The starting design was an antibody Fv that used both chains to cradle a loop and nearby helix of its target, the S1 motif domain of translation initiation factor 2 subunit alpha from Thermoplasma acidophilum.

Target: GDLVVVKITEVKNFGANGVLEEYPGVEGYIHISEVATGWVKHIRSYLREGQRVVCKVIGVNPERKVVDLSLK

Starting design: VH: QVQLVESGGGVVRPGRSLRLSCAASGFTFNSYADNWVRQAPGKGLEWVAYIIVHSGGKYYRDSVKGRFTISRDDSKNTLYLQMNSLRTEDTAVYYCARVEMVRRPDGDYITVMSVWGLGTTVTVSS VL: DIVMTQSPLSLSVTPGEPASISCRSSQSLQDSEGYSLLDWYLQKPGHSPQLLIYLASNRLSGVPDRFSGSGSGTEYTLKISRVEAEDVGVYYCMQTYDDTLTFGQGTKLEIK

In silico complex, binder last:
């Protein structure tokens, strides 16, 4: 549930990958359904590679060192 | 190619319930959201509800909130609309419509409501 | 709710001639990046609706290039450069800006 600063590294069809700048070596993923409420028409309206965004942590996969993130 | 087939329509008295189903066939790996859209006899299109496939977020038109519930069974690739406390103004053909992720020629991705079912008829009359 | 108003509500066109359908929204449909969150649908007689244009001006794959969309803010237009018999039906605009989706009332296109 904590807020983290994420630098977006790749925008994909169903989401975006990023790195948690406060936690070196930890990656995050924002699924398109977590980008905004309602129907997201175009993910790049919200996220671009290189962008820094503040996200809420909504899940953790410690085996892969990947956190699930939300902009909502 | 994805195909959508609705079922569960019928003729019922006001105050009763019906459950509509929409079965999807074909590959659905690009599925983003599912909608119910209705059309009263001789009238235009009216959006009813949608559900976001991944998050399960649900959105309803005001006139059906508290009476209708949209849901999905992912294992059966089936969309549902539970319609309670039916009223004569709910009489319509009900379509399911799927929002898919598509890749544009420029390489960008967008979500579009591009796949529609054939419709199932609900008649609410005394 | 965002009100979508179409004009005309009915249109009779000689085959081969152009047609133009307008859609006005009660508020701007542009997001913060300038995209217009408006789609156009066609419902042919006896059929379910089909998507033609998304984000105001983009044709869905397989839609003939005689269909074009334009507009911004609160005013949008669908044009058919040369109407064919298969274009007969009811055209609807729909906004996706709000969480509650709304259609225009429809424009019936007929052949003279």
């Amino acid at each position: 549930g904590d807020l983290v600063v994420v630098k977006i590294t790749e925008v994909k069809n169903f989401g975006a990958n990023g790195v948690l700048e406060e936690y070196p070596g930890v990656e995050g993923y924002i699924h398109i359904s977590e980008v905004a409420t309602g129907w997201v028409k175009h993910i790049r309206s919200y996220l671009r590679e290189g962008q820094r965004v503040v996200c809420k942590v909504i899940g953790v996969n410690p085996e892969r060192k990947v956190v699930d993130l939300s902009l909502k | 190619q994805v195909q959508l087939v609705e079922s569960g329509g019928g003729v019922v008295r006001p105050g009763r319930s019906l459950r509509l189903s929409c079965a999807a066939s074909g590959f659905t790996f690009n599925s983003y959201a599912d909608n119910w859209v209705r059309q009263a006899p001789g009238k235009g299109l009216e959006w009813v509800a949608y559900i976001i496939v991944h998050s399960g977020g649900k959105y309803y038109r005001d006139s059906v909130k508290g009476r209708f519930t949209i849901s999905r069974d992912d294992s059966k690739n089936t969309l549902y609309l539970q319609m309670n406390s039916l009223r004569t103004e709910d009489t319509a053909v009900y379509y399911c419509a799927r929002v898919e992720m598509v890749r544009r020629p420029d390489g960008d991705y967008i979500t579009v409501m591009s796949v529609w079912g054939l419709g199932t008829t609900v008649t609410v009359s005394s | 709710d965002i009100v979508m108003t179409q004009s005309p509500l009915s249109l009779s066109v000689t085959p081969g001639e152009p047609a133009s359908i307008s859609c006005r929204s009660s508020q701007s449909l542009q997001d913060s990046e300038g995209y217009s969150l408006l789609d156009w649908y066609l419902q042919k007689p006896g059929h379910s609706p089909q998507l033609l244009i998304y984000l105001a001006s983009n044709r869905l794959s397989g839609v003939p290039d005689r269909f074009s969309g334009s507009g911004s803010g609160t005013e949008y237009t669908l044009k058919i450069s040369r109407v064919e018999a298969e274009d007969v039906g009811v055209y609807y605009c729909m906004q996706t800006y709000d969480d509650t989706l709304t259609f225009g009332q429809g424009t019936k296109l007929e052949i003279k």

All structures and effects on binding were computational predictions, not measurements. Numbering runs sequentially along each chain.

Target W39 sat between the antibody chains, against heavy-chain Y32, Y50, V99 and T111 and light-chain M94, T96 and L101. Target K41 formed a salt bridge with light-chain D39, as did target R44 with heavy-chain D108. Heavy-chain M101 rested on target N13 and F14.

The first design, heavy-chain F29S/N30D/H54Y, was predicted to bind about as tightly as the start. In CDR-H1, D30 settled against target F14, which asparagine had only grazed, while S29 made no lasting contact. In CDR-H2, Y54 kept target H31 but exchanged S33 for F14. The added packing brought no evident benefit, so the start remained the parent sequence.

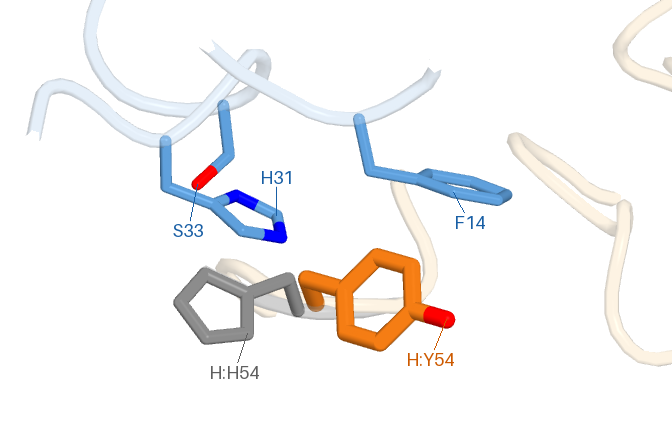
Heavy-chain H54Y beside target F14, H31 and S33, with the old side chain gray, the new one orange and target residues blue. In every panel, a dashed line is a polar contact in that particular model; a bond that most other predictions lack is treated as absent in the text.

Heavy-chain H54T/S55H/Y109N gave a poorer predicted binder and was discarded. T54 still lay against target H31 and hydrogen-bonded to target S33, which H55 also contacted. In CDR-H3, N109 met target N13 as tyrosine had. These contacts did not explain the decline, although losing the broad aromatic ring may have mattered.

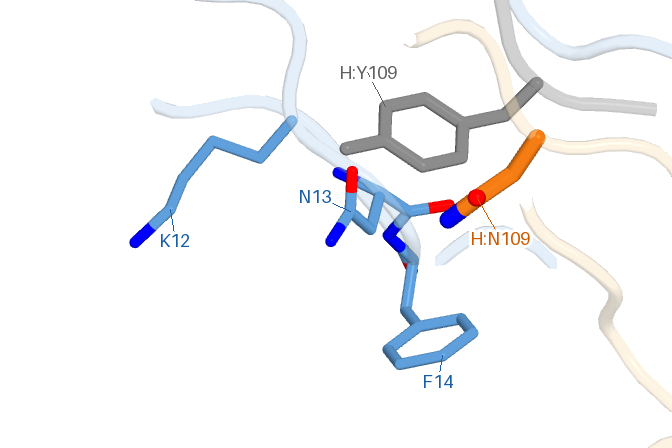
Heavy-chain Y109N with target K12, N13 and F14.

Heavy-chain Y109P/T111N, both in CDR-H3, was expected to reduce affinity. Proline still touched target N13. N111 retained hydrogen bonds to the backbone of target V40 and K41, but leaned on K41 where threonine had leaned on W39. Either that shift or proline's restriction of the loop backbone could have been responsible.

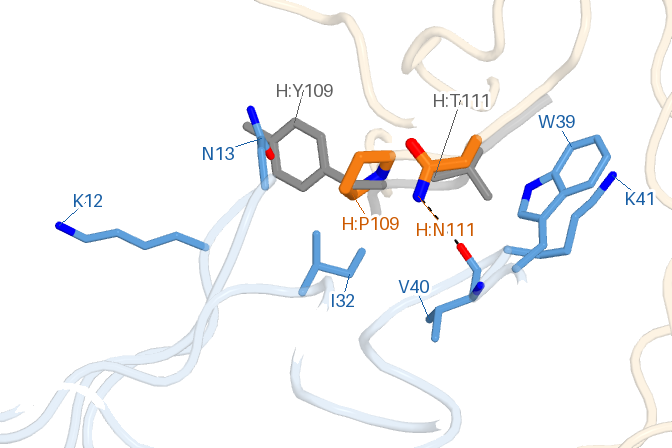
Heavy-chain Y109P/T111N with target N13, W39, V40 and K41.

The design combining heavy-chain M101H/T111D with light-chain T96A was predicted to bind much more weakly. It could not be placed reliably on the target, so its contacts were unknown. In the parent sequence, M101 covered target N13 and F14, and both threonines bordered target W39 and K41. Burying a charged aspartate beside tryptophan while trimming a neighboring side chain was plausibly costly.

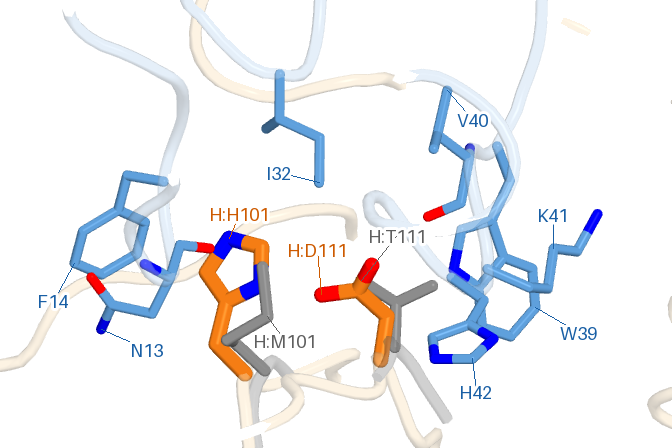
Heavy-chain M101H/T111D with target N13, F14, W39 and K41.

Light-chain D31E/L101G was a far poorer predicted binder, with no dependable placement. D31 in CDR-L1 had hydrogen-bonded to target S45, and L101 in CDR-L3 had helped enclose target W39. Glutamate lengthens the acidic side chain, whereas glycine removes the leucine side chain altogether and may have opened the tryptophan pocket.

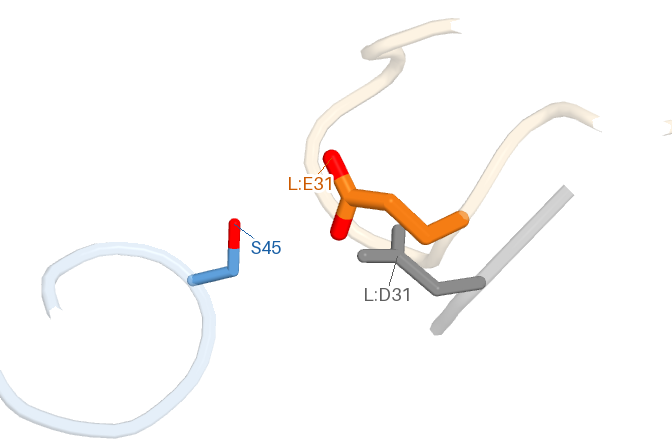
Light-chain D31E with target S45.

Heavy-chain S31V/Y59H with light-chain E33N left predicted affinity essentially unchanged. V31 lost serine's faint touch on target F14, and H59 gave up tyrosine's packing and hydrogen bond at target G38. However, heavy-chain Y32 picked up a bond to that glycine's backbone, and light-chain N33 added one to the backbone of target S45. Gains may have offset losses, and the parent sequence stood.

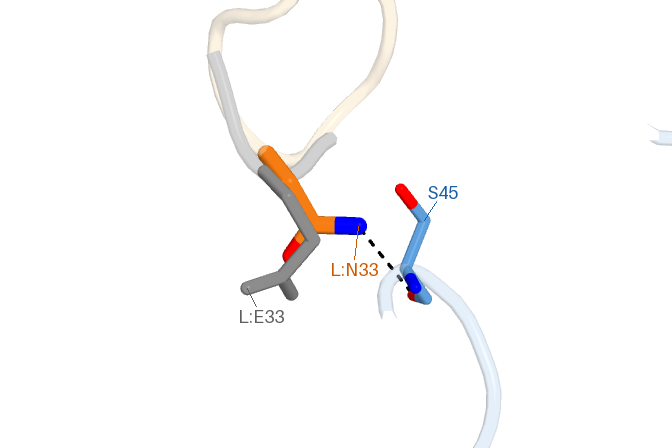
Light-chain E33N with target S45.

Pairing heavy-chain Y109H with light-chain T96Y was expected to reduce affinity. H109 preserved the contact with target N13. Y96 stayed against target W39 and K41 and added a hydrogen bond from its own backbone to K41. The contacts offered no clear cause, but every design replacing Y109 had fared worse, always alongside other substitutions.

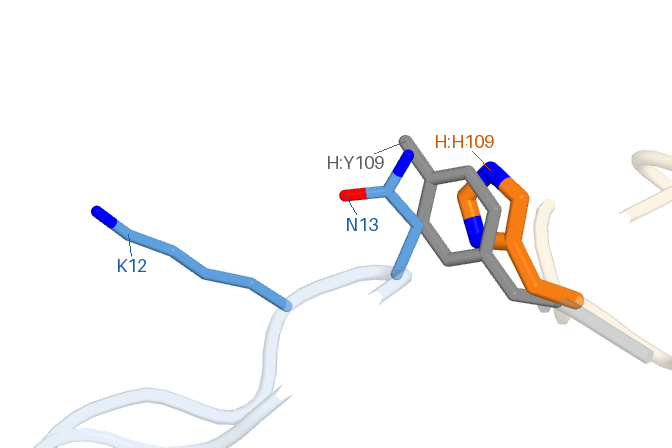
Heavy-chain Y109H with target K12 and N13.

With heavy-chain V99G/V112D and light-chain Y35Q, the antibody was predicted to bind far more weakly, and no trustworthy arrangement emerged. Previously, V99 had supported target W39, V112 had lain at its fringe, and Y35 had rested against target H42. Stripping away nonpolar surface and introducing a charge near the tryptophan probably undermined the site.

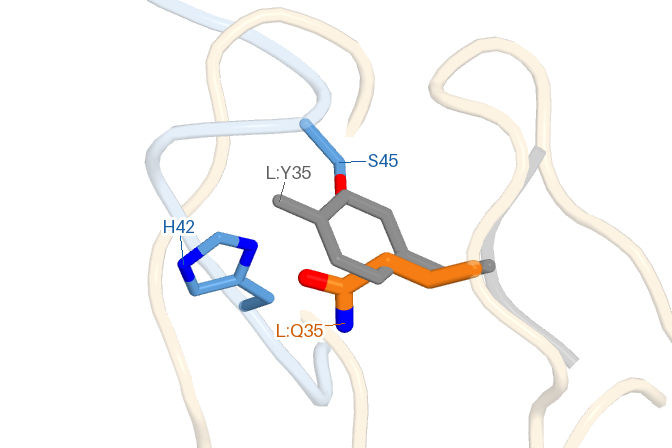
Light-chain Y35Q, overlaid on the parent sequence's pose, with target H42 and S45.

Heavy-chain A33I with light-chain T96V was expected to enhance affinity, and this design became the parent sequence. In CDR-H1, isoleucine reached target W39, where alanine had made no stable contact. In CDR-L3, valine kept threonine's branched shape and its contacts with target W39 and K41, replacing a hydroxyl with a methyl group. Heavy-chain Y32, Y50 and T111 ceased packing against W39, so the pocket was rearranged. A more hydrophobic lining may have suited the indole ring, though neither substitution was tested alone.

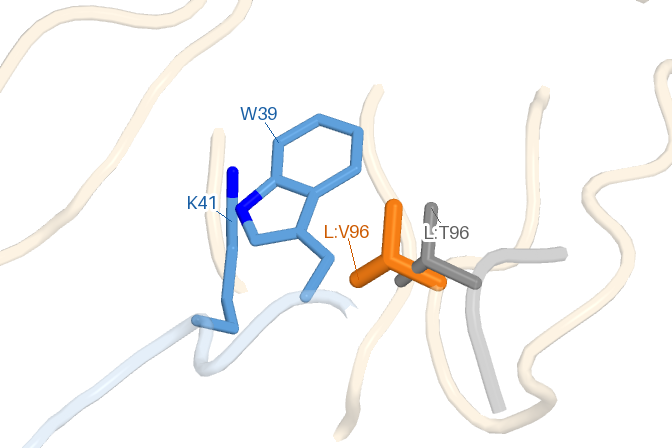
Light-chain T96V with target W39 and K41.

On this background, heavy-chain S31R/M113F produced a much poorer predicted binder whose position on the target was unresolved. S31 had only brushed target F14, while M113 had pressed against target W39. Both replacements were bulkier, and a rigid phenyl ring might have crowded a pocket that accommodated flexible methionine.

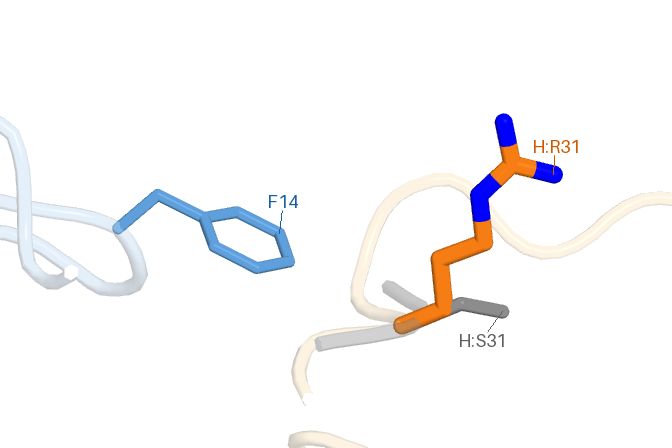
Heavy-chain S31R, overlaid on the parent sequence's pose, with target F14.

Heavy-chain N30D/M101S/I110V was predicted to bind more tightly and was carried forward as the parent sequence. In CDR-H3, S101 lost methionine's reach to target I32 but kept N13 and F14, adding a hydrogen bond to the N13 backbone. V110 lay against target K41, whereas isoleucine had met H42, and D30 closed onto target F14. A small polar residue may have suited the target's loop backbone. N30D had already appeared in a neutral design, which hinted at a role for the CDR-H3 pair without proving it.

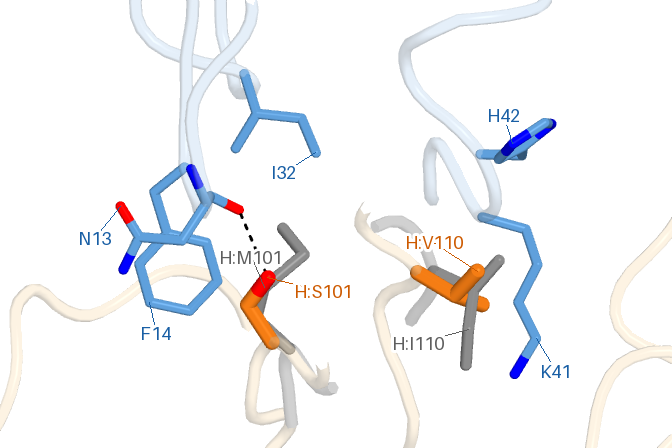
Heavy-chain M101S/I110V with target N13, F14, I32, K41 and H42.

Light-chain E33A/D99L made no appreciable difference to predicted binding and was not kept. A33 stayed against target S45 but lost the salt bridge that glutamate had by then formed with target R48. L99 in CDR-L3 contacted target T37, whereas aspartate had skimmed G38. Exposed salt bridges often contribute little because water competes for both charges, although the new packing could also have compensated.

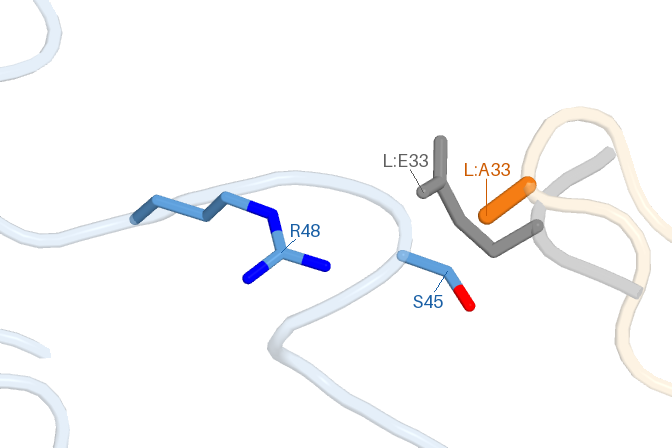
Light-chain E33A with target S45 and R48.

Heavy-chain H54K with light-chain D31E/A56G was expected to bind much like the parent sequence, which was retained. K54 preserved the contact with target H31, E31 preserved the hydrogen bond to target S45, and position 56 remained off the interface. Tolerance of D31E here suggested that L101G had been the more damaging half of the earlier light-chain pair.

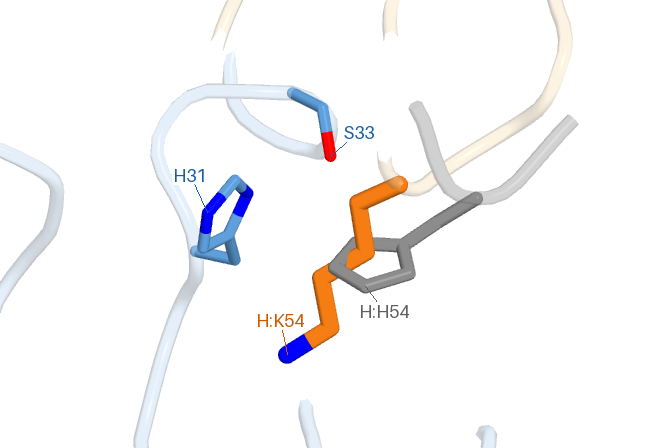
Heavy-chain H54K with target H31 and S33.

Combining heavy-chain S31H with light-chain V96Y gave a comparable predicted binder, and neither substitution was adopted. The new histidine lost the bond that serine's backbone had made to target H31, though heavy-chain D30 gained one to that residue. Y96 maintained packing with target W39 and K41, and its backbone bonded to K41. This position could therefore apparently accommodate an aromatic ring, without a clear advantage.

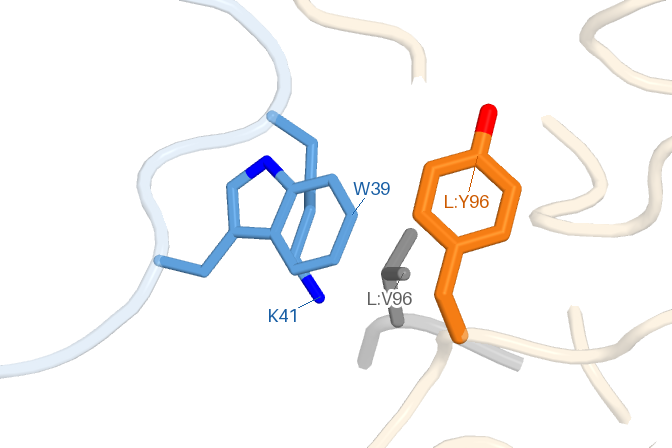
Light-chain V96Y with target W39 and K41.

Heavy-chain Y59P/V99I/E100N also left expected affinity about level and did not replace the parent sequence. Proline abandoned tyrosine's contacts with target G38, again suggesting that they were dispensable. I99 supplied branched hydrophobic packing against target W39 just as valine had, and N100, like glutamate, scarcely reached target F14.

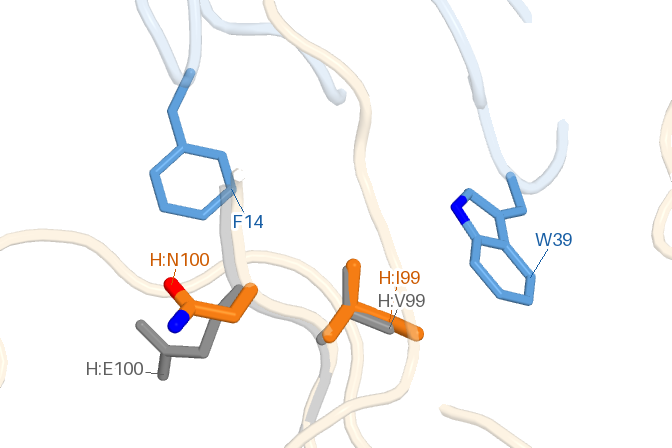
Heavy-chain V99I/E100N with target F14 and W39.

The best design overall carried heavy-chain N30D/A33I/M101S/I110V and light-chain T96V. It was predicted to bind far more tightly than the start, with a confidently modelled interface.

Final design: VH: QVQLVESGGGVVRPGRSLRLSCAASGFTFDSYIDNWVRQAPGKGLEWVAYIIVHSGGKYYRDSVKGRFTISRDDSKNTLYLQMNSLRTEDTAVYYCARVESVRRPDGDYVTVMSVWGLGTTVTVSS VL: DIVMTQSPLSLSVTPGEPASISCRSSQSLQDSEGYSLLDWYLQKPGHSPQLLIYLASNRLSGVPDRFSGSGSGTEYTLKISRVEAEDVGVYYCMQVYDDTLTFGQGTKLEIK

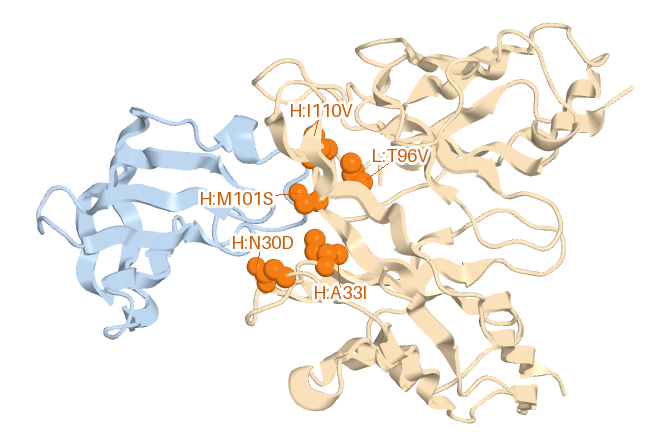
The final complex, with the target pale blue, the binder pale orange and side chains that differ from the start as orange spheres.

Above all, the predictions favored a hydrophobic enclosure for target W39, built from heavy-chain I33 and valine or isoleucine at 99, with light-chain M94, V96 and L101. Around it, the best design kept heavy-chain T111 bonded to the target backbone, and acidic light-chain D39 and heavy-chain D108 opposite target K41 and R44. It placed heavy-chain V110 against target K41, and heavy-chain D30, small polar S101 and aromatic Y109 along target K12 to F14. Heavy-chain positions 54 and 59 and light-chain positions 31 and 33 appeared more forgiving. Although the evidence came from combined substitutions, the predictions argued against replacing heavy-chain Y109 or T111, and against glycine, new negative charge or a phenylalanine at heavy-chain 113 in the tryptophan pocket.